Reading an antibody interface on ribosomal protein L7ae

The surface this antibody covers is a largely helical patch with adjoining loops, where charged side chains mingle with tyrosines and other hydrophobic residues. It belongs to the 50S ribosomal protein L7ae from unclassified Eubacteriales. All structures here are computed, and every effect on binding comes from calculation rather than experiment.

Target sequence: MLENKIYSMLSLCQRAGKLCSGSFTCEKAIKNGKCKVLIIAEDVTGNTKPDFENMCKYYKVPMYTFSSKEKLGKYIGKSERAVVGIMDNNFATKIEGMLKQV

Starting antibody Fv: VH: EVQLVQSGAEVKKPGESLRISCKGSGYTSTNQVIEWVRQMPGKGLEWMGDISPQRSASNYSPSFQGHVTISADKSISTAYLQWSSLKASDTAMYYCARGDEKTDISGAYWGQGTLVTVSS VL: DIVMTQTPLSLPVTPGEPASISCKSSQSLYFGLYNADLLTWYLQKPGQSPQLLIYWASKRFSGVPDRFSGSGSGTDFTLKISRVEAEDVGVYYCQNRYKAPRTFGQGTKLEIK

In silico complex, binder last:
């Protein structure tokens, strides 16, 4: 139920052009300050999670583990996505509020 | 050509405040991190912290957190290292360094150093 | 914090001979997104500021002579000078660039004997 609201907000964020996805794109957005909240899939493997944890801590970007690579990609109309970033303060506030309750 | 020019040597007493500067030239963006490195007399290099002028966000080594302030004024391409209350143990050479825009590699260009001497 | 350990701390060499410096980190420096080890080497010549030699463990920075090479991965890294010249004297430092604090090794002083 709450998860479906999060997916709907991610879809809206993507359609509004305020969501970035994919590891390299999110890395750039974290470093340049455009990424306000980062979401990482629960099923990422290898170095993806520690690499993004390190970057988000350094650049002071809130990071949340949520969903799967498949579902993150699906709800934004793309292939599997390990990470997505919210690039708008209003979307970030709403989505972060929901993520804290999951 | 990228250049970092630091402010001149300082002689201070314990408890005094100090701000030293690192002025850059020869580049066009504010996207590169500026970092500060301490070298105590006869000792190795110590990373103190850094700042992203674009983000106005700084990070500190735990050893220096709360003791120094790193700041920047991007309008004049200058980073600062500041103490509100110097200690004798702050006697050292202080270097600033900047990343390279082409490679995005940190620590590519270094200032000439600022010698700070703190003695009673 | 990542501890960087250099060996040897003092390295006397004969001009024209090779030199090798080891750097070991307490944690892996491998950054998967770049597929690179975030290990940097510097030279500080007597009375000078540090200068960048090698980044990403093995990449020479612009203007660095090709007699300098870096190798290694994970936690074990090596800087090699194929033929030491008089201008190579100074202190060599490795630095962790994987995570803050960006810690340095203790330094290796290279001297002509």
């Amino acid at each position: 139920m709450l998860e479906n609201k999060i997916y709907s907000m991610l879809s809206l964020c993507q359609r509004a052009g305020k969501l970035c996805s994919g590891s390299f794109t999110c890395e750039k957005a974290i470093k340049n300050g455009k990424c306000k909240v980062l979401i990482i899939a629960e099923d990422v493997t290898g170095n993806t999670k520690p690499d993004f944890e390190n970057m988000c801590k350094y650049y002071k970007v809130p990071m949340y583990t949520f969903s799967s690579k498949e579902k993150l990609g699906k709800y934004i109309g793309k292939s599997e996505r390990a990470v997505v970033g919210i690039m708008d303060n209003n979307f970030a506030t709403k989505i972060e509020g929901m993520l804290k309750q999951v | 050509e990228v250049q970092l020019v630091q402010s001149g040597a300082e002689v201070k007493k314990p408890g005094e405040s100090l701000r030293i500067s690192c002025k850059g030239s020869g580049y066009t963006s504010t996207n590169q991190v500026i970092e500060w490195v301490r070298q105590m007399p006869g000792k190795g290099l110590e990373w103190m912290g850094d700042i992203s002028p674009q983000r106005s966000a700084s990070n500190y080594s735990p050893s220096f957190q709360g003791h120094v302030t790193i700041s920047a004024d991007k309008s004049i391409s200058t980073a600062y290292l500041q103490w509100s209350s110097l200690k004798a143990s702050d006697t050292a050479m202080y270097y600033c360094a900047r990343g390279d825009e082409k490679t995005d590699i940190s620590g590519a260009y270094w200032g000439q150093g600022t010698l700070v001497t703190v003695s009673s | 914090d990542i501890v960087m350990t250099q060996t040897p701390l003092s390295l006397p060499v004969t001009p024209g001979e090779p030199a090798s410096i080891s750097c070991k980190s307490s944690q892996s420096l491998y950054f998967g997104l770049y597929n690179a080890d975030l290990l940097t080497w510097y030279l500080q010549k007597p009375g000078q500021s540090p200068q960048l030699l090698i980044y990403w463990a093995s990449k020479r920075f612009s203007g660095v002579p090709d007699r300098f090479s870096g190798s290694g991965s994970g936690t074990d890294f090596t800087l090699k000078i194929s033929r030491v010249e008089a201008e190579d004297v100074g202190v060599y430092y490795c630095q962790n660039r994987y995570k803050a604090p960006r810690t340095f090794g203790q330094g290796t002083k290279l001297e002509i004997k």

Binder residues carry the label VH or VL and are numbered sequentially along each chain. Each trial is compared with the parent sequence, the best design up to that point.

Is VL L33P, in CDR-L1, predicted to help or harm the complex? It harms it greatly, leaving no reliable binding pose. The leucine rests against target S23, F24 and E27, and its backbone hydrogen-bonds to target D51. Proline has less reach and no backbone NH to donate, so it probably compromises both roles.

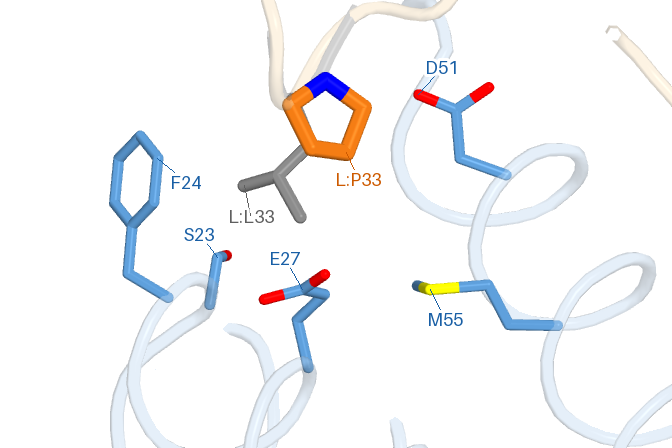
VL L33P overlaid on the parent pose near target S23, F24, E27 and D51, with the old side chain gray, the new one orange and target residues blue. Each close-up shows one of several predicted models, with close polar atoms joined by dashes; the discussion ignores those that don't recur across predictions.

What do VL Y30S, F31I and Y98F together do to predicted binding? They impair it severely, and the model cannot place the antibody with confidence. In the parent, VL Y30 touches target N47, VL F31 lies against target D51 and M55, and the backbone of VL Y98 bonds to target N54. Losing aromatic surface from CDR-L1 may matter, but no single mutation can be blamed.

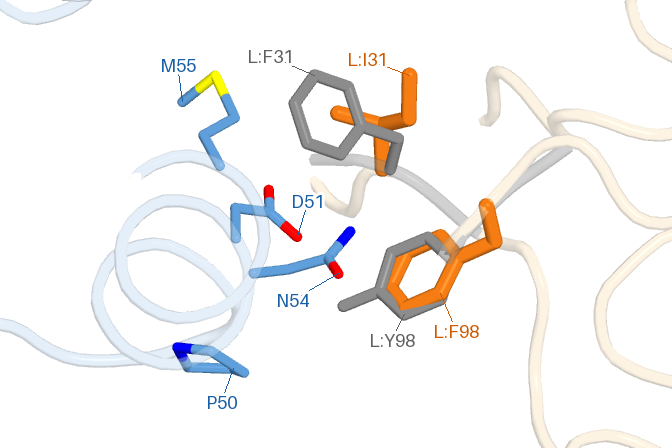
VL F31I and Y98F overlaid on the parent pose near target D51, N54 and M55.

Should we expect VL G32S to boost binding? No, expect a decline. Serine keeps the glycine's backbone hydrogen bond to target D51 and adds one from its side chain. However, VL L33 loses its own backbone bond to that aspartate, and VL Y30 leaves target N47. The new bond seems to come at the cost of the loop's fit.

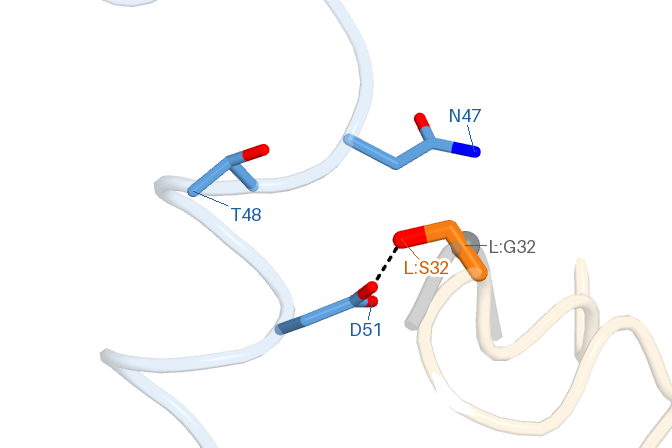
VL G32S beside target N47, T48 and D51.

Does predicted binding go down after VL G32N? Yes, steeply, with no dependable pose remaining. Together with the serine result, this suggests that the backbone approach to target D51 works best without a side chain, whether because space is tight or because the loop needs glycine's flexibility.

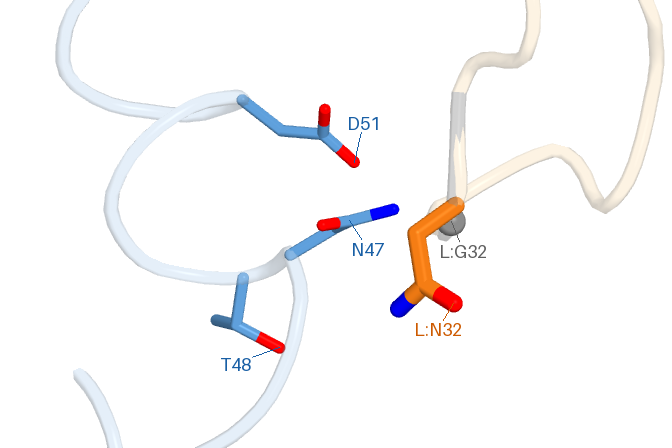
VL G32N beside target N47, T48 and D51.

In the model, does VH Q54L combined with VL G32E, L33F and Y98S tighten or loosen the complex? It loosens it drastically, and no convincing pose emerges. VH Q54 only grazes target N32, while the VL positions supply backbone bonds to target D51 and N54. A glutamate near target D51 plausibly adds repulsion to crowding, though its effect is not isolated.

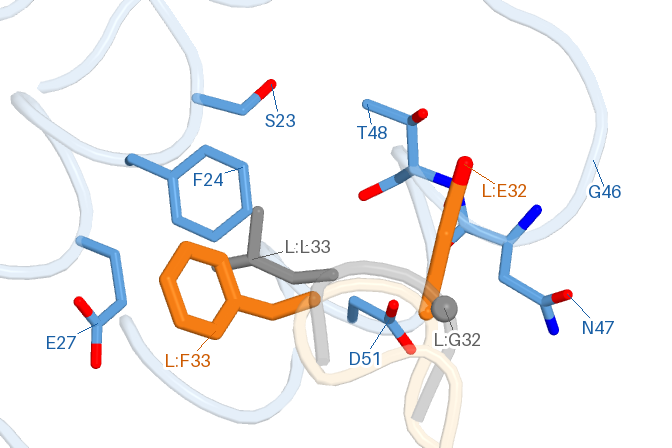
VL L33F and G32E overlaid on the parent pose near target F24, E27, N47 and D51.

Does VH R55F, in CDR-H2, favor or disfavor predicted binding? It strongly disfavors it, and the pose becomes uncertain. The arginine hydrogen-bonds to the backbone of target I30 and Y59 and leans on target G33 and Y59. Phenylalanine offers bulk but no side-chain donors, which likely leaves those backbone carbonyls without a partner.

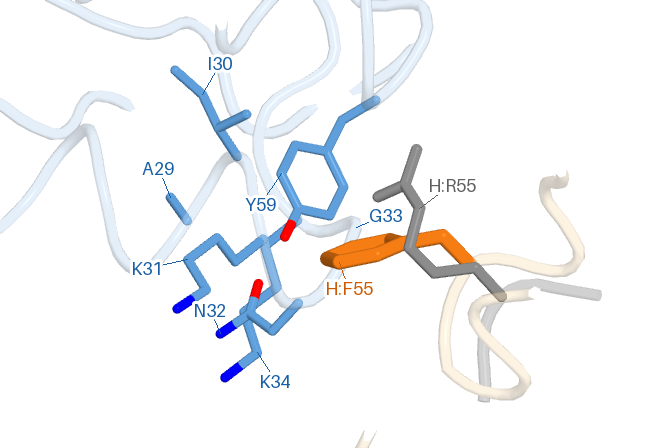
VH R55F overlaid on the parent pose near target I30, G33 and Y59.

Are VL Y30G, G32D and L33Y helpful or harmful in the model? Very harmful, with no trustworthy pose. They remove the ring touching target N47, put an acid near target D51 and enlarge the residue facing target S23, F24 and E27. Any of these could disturb CDR-L1.

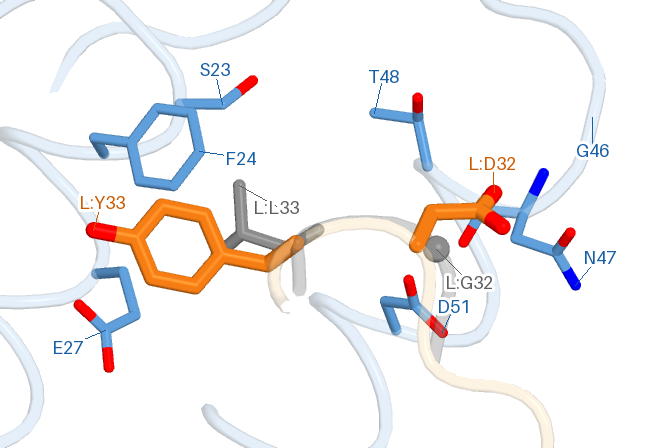
VL L33Y and G32D overlaid on the parent pose near target F24, E27, N47 and D51.

What does VL A100I, in CDR-L3, do to predicted binding? It enhances it, and the variant becomes the parent sequence. Both alanine and isoleucine contact target Y58, but the larger side chain presumably covers the ring better. Elsewhere, VL L33 gains contact with target M55, and VL Y34 gains a hydrogen bond to target K31.

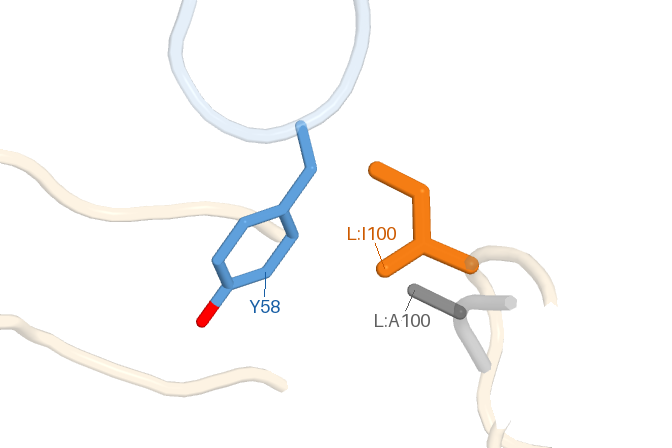
VL A100I beside target Y58.

Should we expect a boost from VH V33I, Q54L and A57K with VL R102F? Yes, a boost is predicted, and all four carry forward. VH I33 in CDR-H1 presses against target Y58, which valine only brushed, and VL F102 takes over the arginine's contact with that ring. VH K57 newly reaches target K60, while VH L54 just skims target G33.

Around them, VH D50 trades its contacts with target Y58 for a salt bridge to target K60. VH N31 gains a bond to the backbone of target K31, and VH R55 stops leaning on target Y59. More hydrophobic surroundings for the tyrosine and a charge partner for the lysine may explain the gain, but the credit belongs to the set.

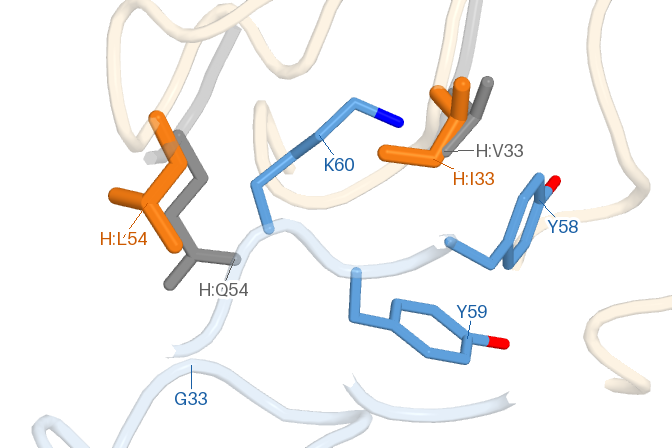
VH V33I and Q54L near target G33, Y58, Y59 and K60, with the old binder overlaid on the new pose.

After VH E35G, S52N and L54M with VL I100V, does predicted binding fall? Yes, sharply. VH position 52 loses its contact with target K60, and VH positions 35 and 54 lose their faint ones with target Y58 and G33. VL V100 still meets target Y58 but misses target K57, which the isoleucine reaches in the parent. VH I33 leaves target Y58, and VH D50 returns to that tyrosine, abandoning its salt bridge. Much of the preceding rearrangement appears undone.

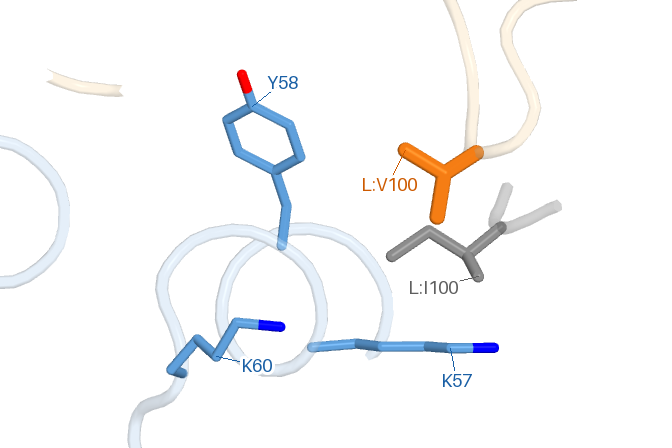
VL I100V beside target K57, Y58 and K60.

Do VH Q32V and I105P with VL Y34E tighten or loosen the modelled complex? They tighten it, and all three join the parent sequence. The VL tyrosine hydrogen-bonded to target E27 and K31. The glutamate forms a salt bridge with target K31, although it sits close to the like charge of target E27, and VH D104 loses its own bridge to that lysine.

Neither VH position holds a lasting target contact before or after, but they might reshape their loops. VH N31 and R55 gain bonds to the backbone of target I30 and K60, respectively, while VL Y30 leaves target N47. With such mixed changes, the contacts do not single out a cause.

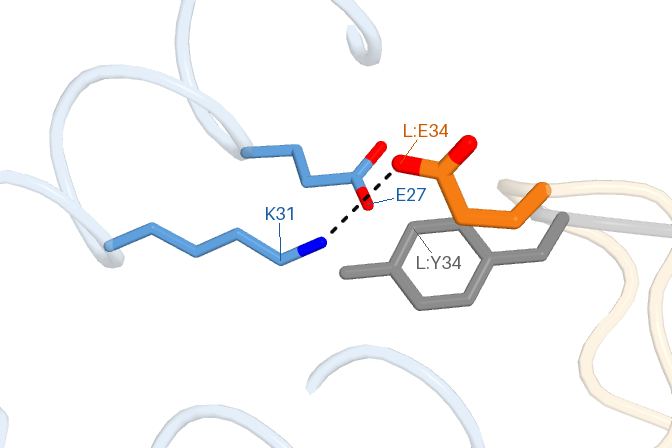
VL Y34E beside target E27 and K31.

Do VH D50W and E101L with VL Y98S favor or disfavor binding in the model? They disfavor it heavily, and no credible pose is found. In the parent, VH D50 pairs with target K60, VH E101 in CDR-H3 hydrogen-bonds to target Y59, and VL Y98 hydrogen-bonds to target D51 and N54. Removing these polar side chains together probably weakens several parts of the interface.

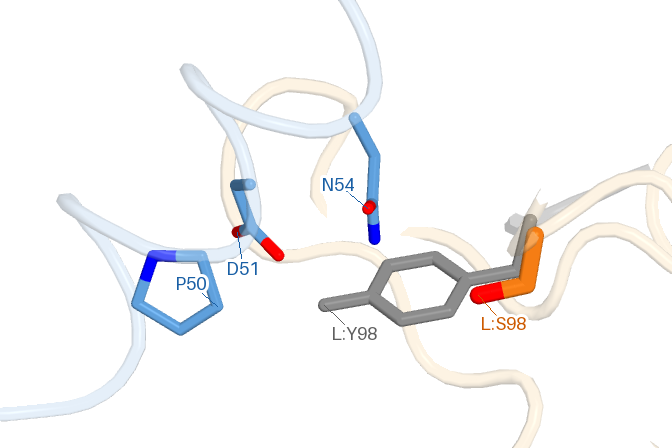
VL Y98S overlaid on the parent pose near target P50, D51 and N54.

Is VH K57R with VL G32S, E34L and I100L predicted to be harmful or helpful? Harmful. VH R57 adds a bond to the backbone of target K60 and touches target P62, and VL L100 keeps contact with target K57 and Y58. But VL L34 cannot form the salt bridge to target K31, and VH R55 loses its bond to the backbone of target K60. As before, VL S32 adds a bond to target D51 while VL L33 loses one. These losses seem to outweigh the additions, even with new bonds to target Y58 from VH D100 and VL R97.

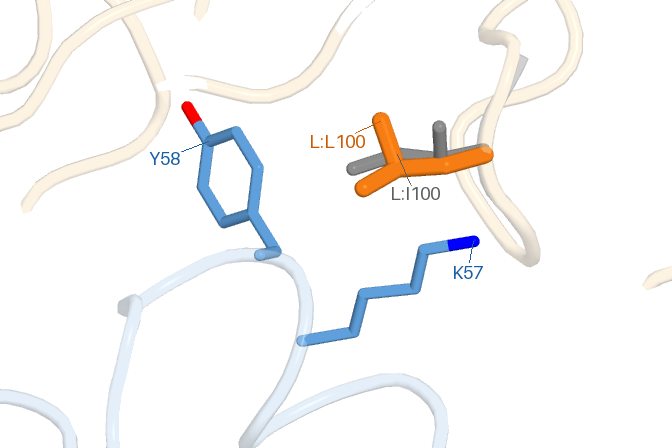
VL I100L beside target K57 and Y58.

What does VH D50N, in CDR-H2, do to predicted binding? It impairs it badly, leaving the pose unresolved. Asparagine is nearly the same size as aspartate but is neutral, so the lost salt bridge to target K60 is the likely cause.

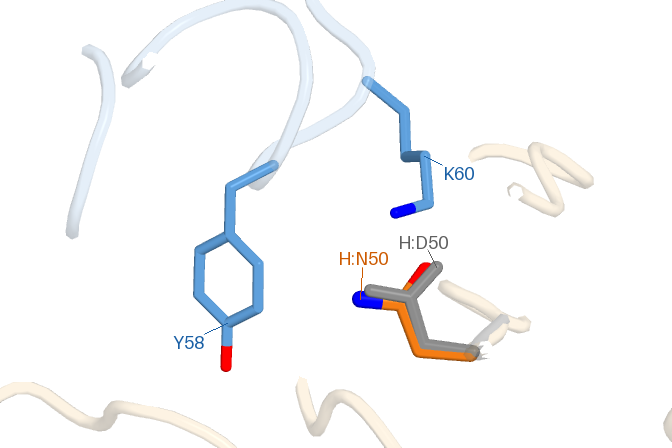
VH D50N overlaid on the parent pose near target Y58 and K60.

Should we expect VH D50R to boost binding? No, expect a large decline, again without a reliable pose. A longer, positive side chain replaces the partner of target K60. Every substitution tried here removes the negative charge, which suggests that this charge is what the site needs.

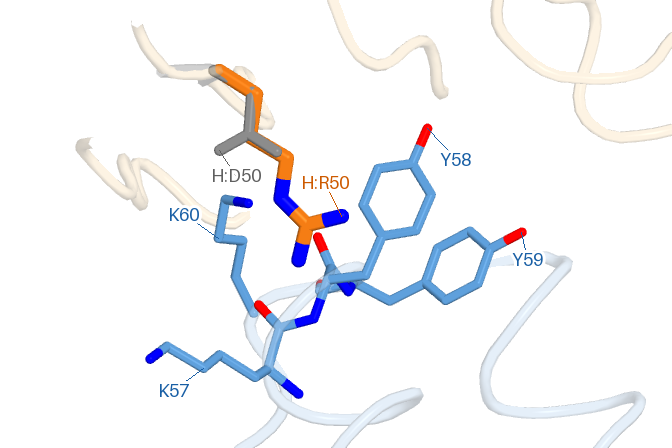
VH D50R overlaid on the parent pose near target Y58 and K60.

The best design overall carries VH Q32V, V33I, Q54L, A57K and I105P with VL Y34E, A100I and R102F. Its predicted binding is far better than that of the starting antibody, and its interface is modelled with confidence.

Final sequence: VH: EVQLVQSGAEVKKPGESLRISCKGSGYTSTNVIIEWVRQMPGKGLEWMGDISPLRSKSNYSPSFQGHVTISADKSISTAYLQWSSLKASDTAMYYCARGDEKTDPSGAYWGQGTLVTVSS VL: DIVMTQTPLSLPVTPGEPASISCKSSQSLYFGLENADLLTWYLQKPGQSPQLLIYWASKRFSGVPDRFSGSGSGTDFTLKISRVEAEDVGVYYCQNRYKIPFTFGQGTKLEIK

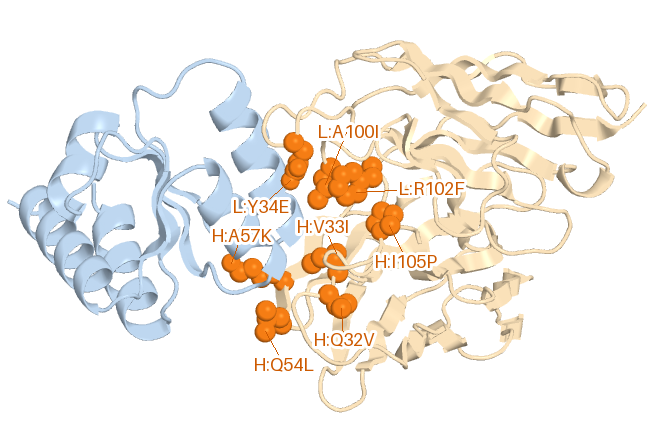
The whole final complex, with the target pale blue, the binder pale orange and the side chains that differ from the start as orange spheres.

For this target, the predictions favor surrounding target Y58 with substantial hydrophobic side chains: isoleucine at VL 100, the one gain shown by a single mutation, along with VH I33 and VL F102. They favor an acid at VH 50 for target K60, and arginine at VH 55 to donate hydrogen bonds to the target backbone. Target D51 is best met by the backbone of VL G32 and L33, with VL F31 alongside. The favored design also pairs VL E34 with target K31, VL Y98 with target D51 and N54, and VH E101 with target Y59, though these positions and VL F31 were only changed in groups.

The predictions argue against adding a side chain at VL 32, proline at VL 33, phenylalanine at VH 55, and a neutral or positive residue at VH 50. They also caution against judging a mutation by its new hydrogen bond without checking what its neighbors lose.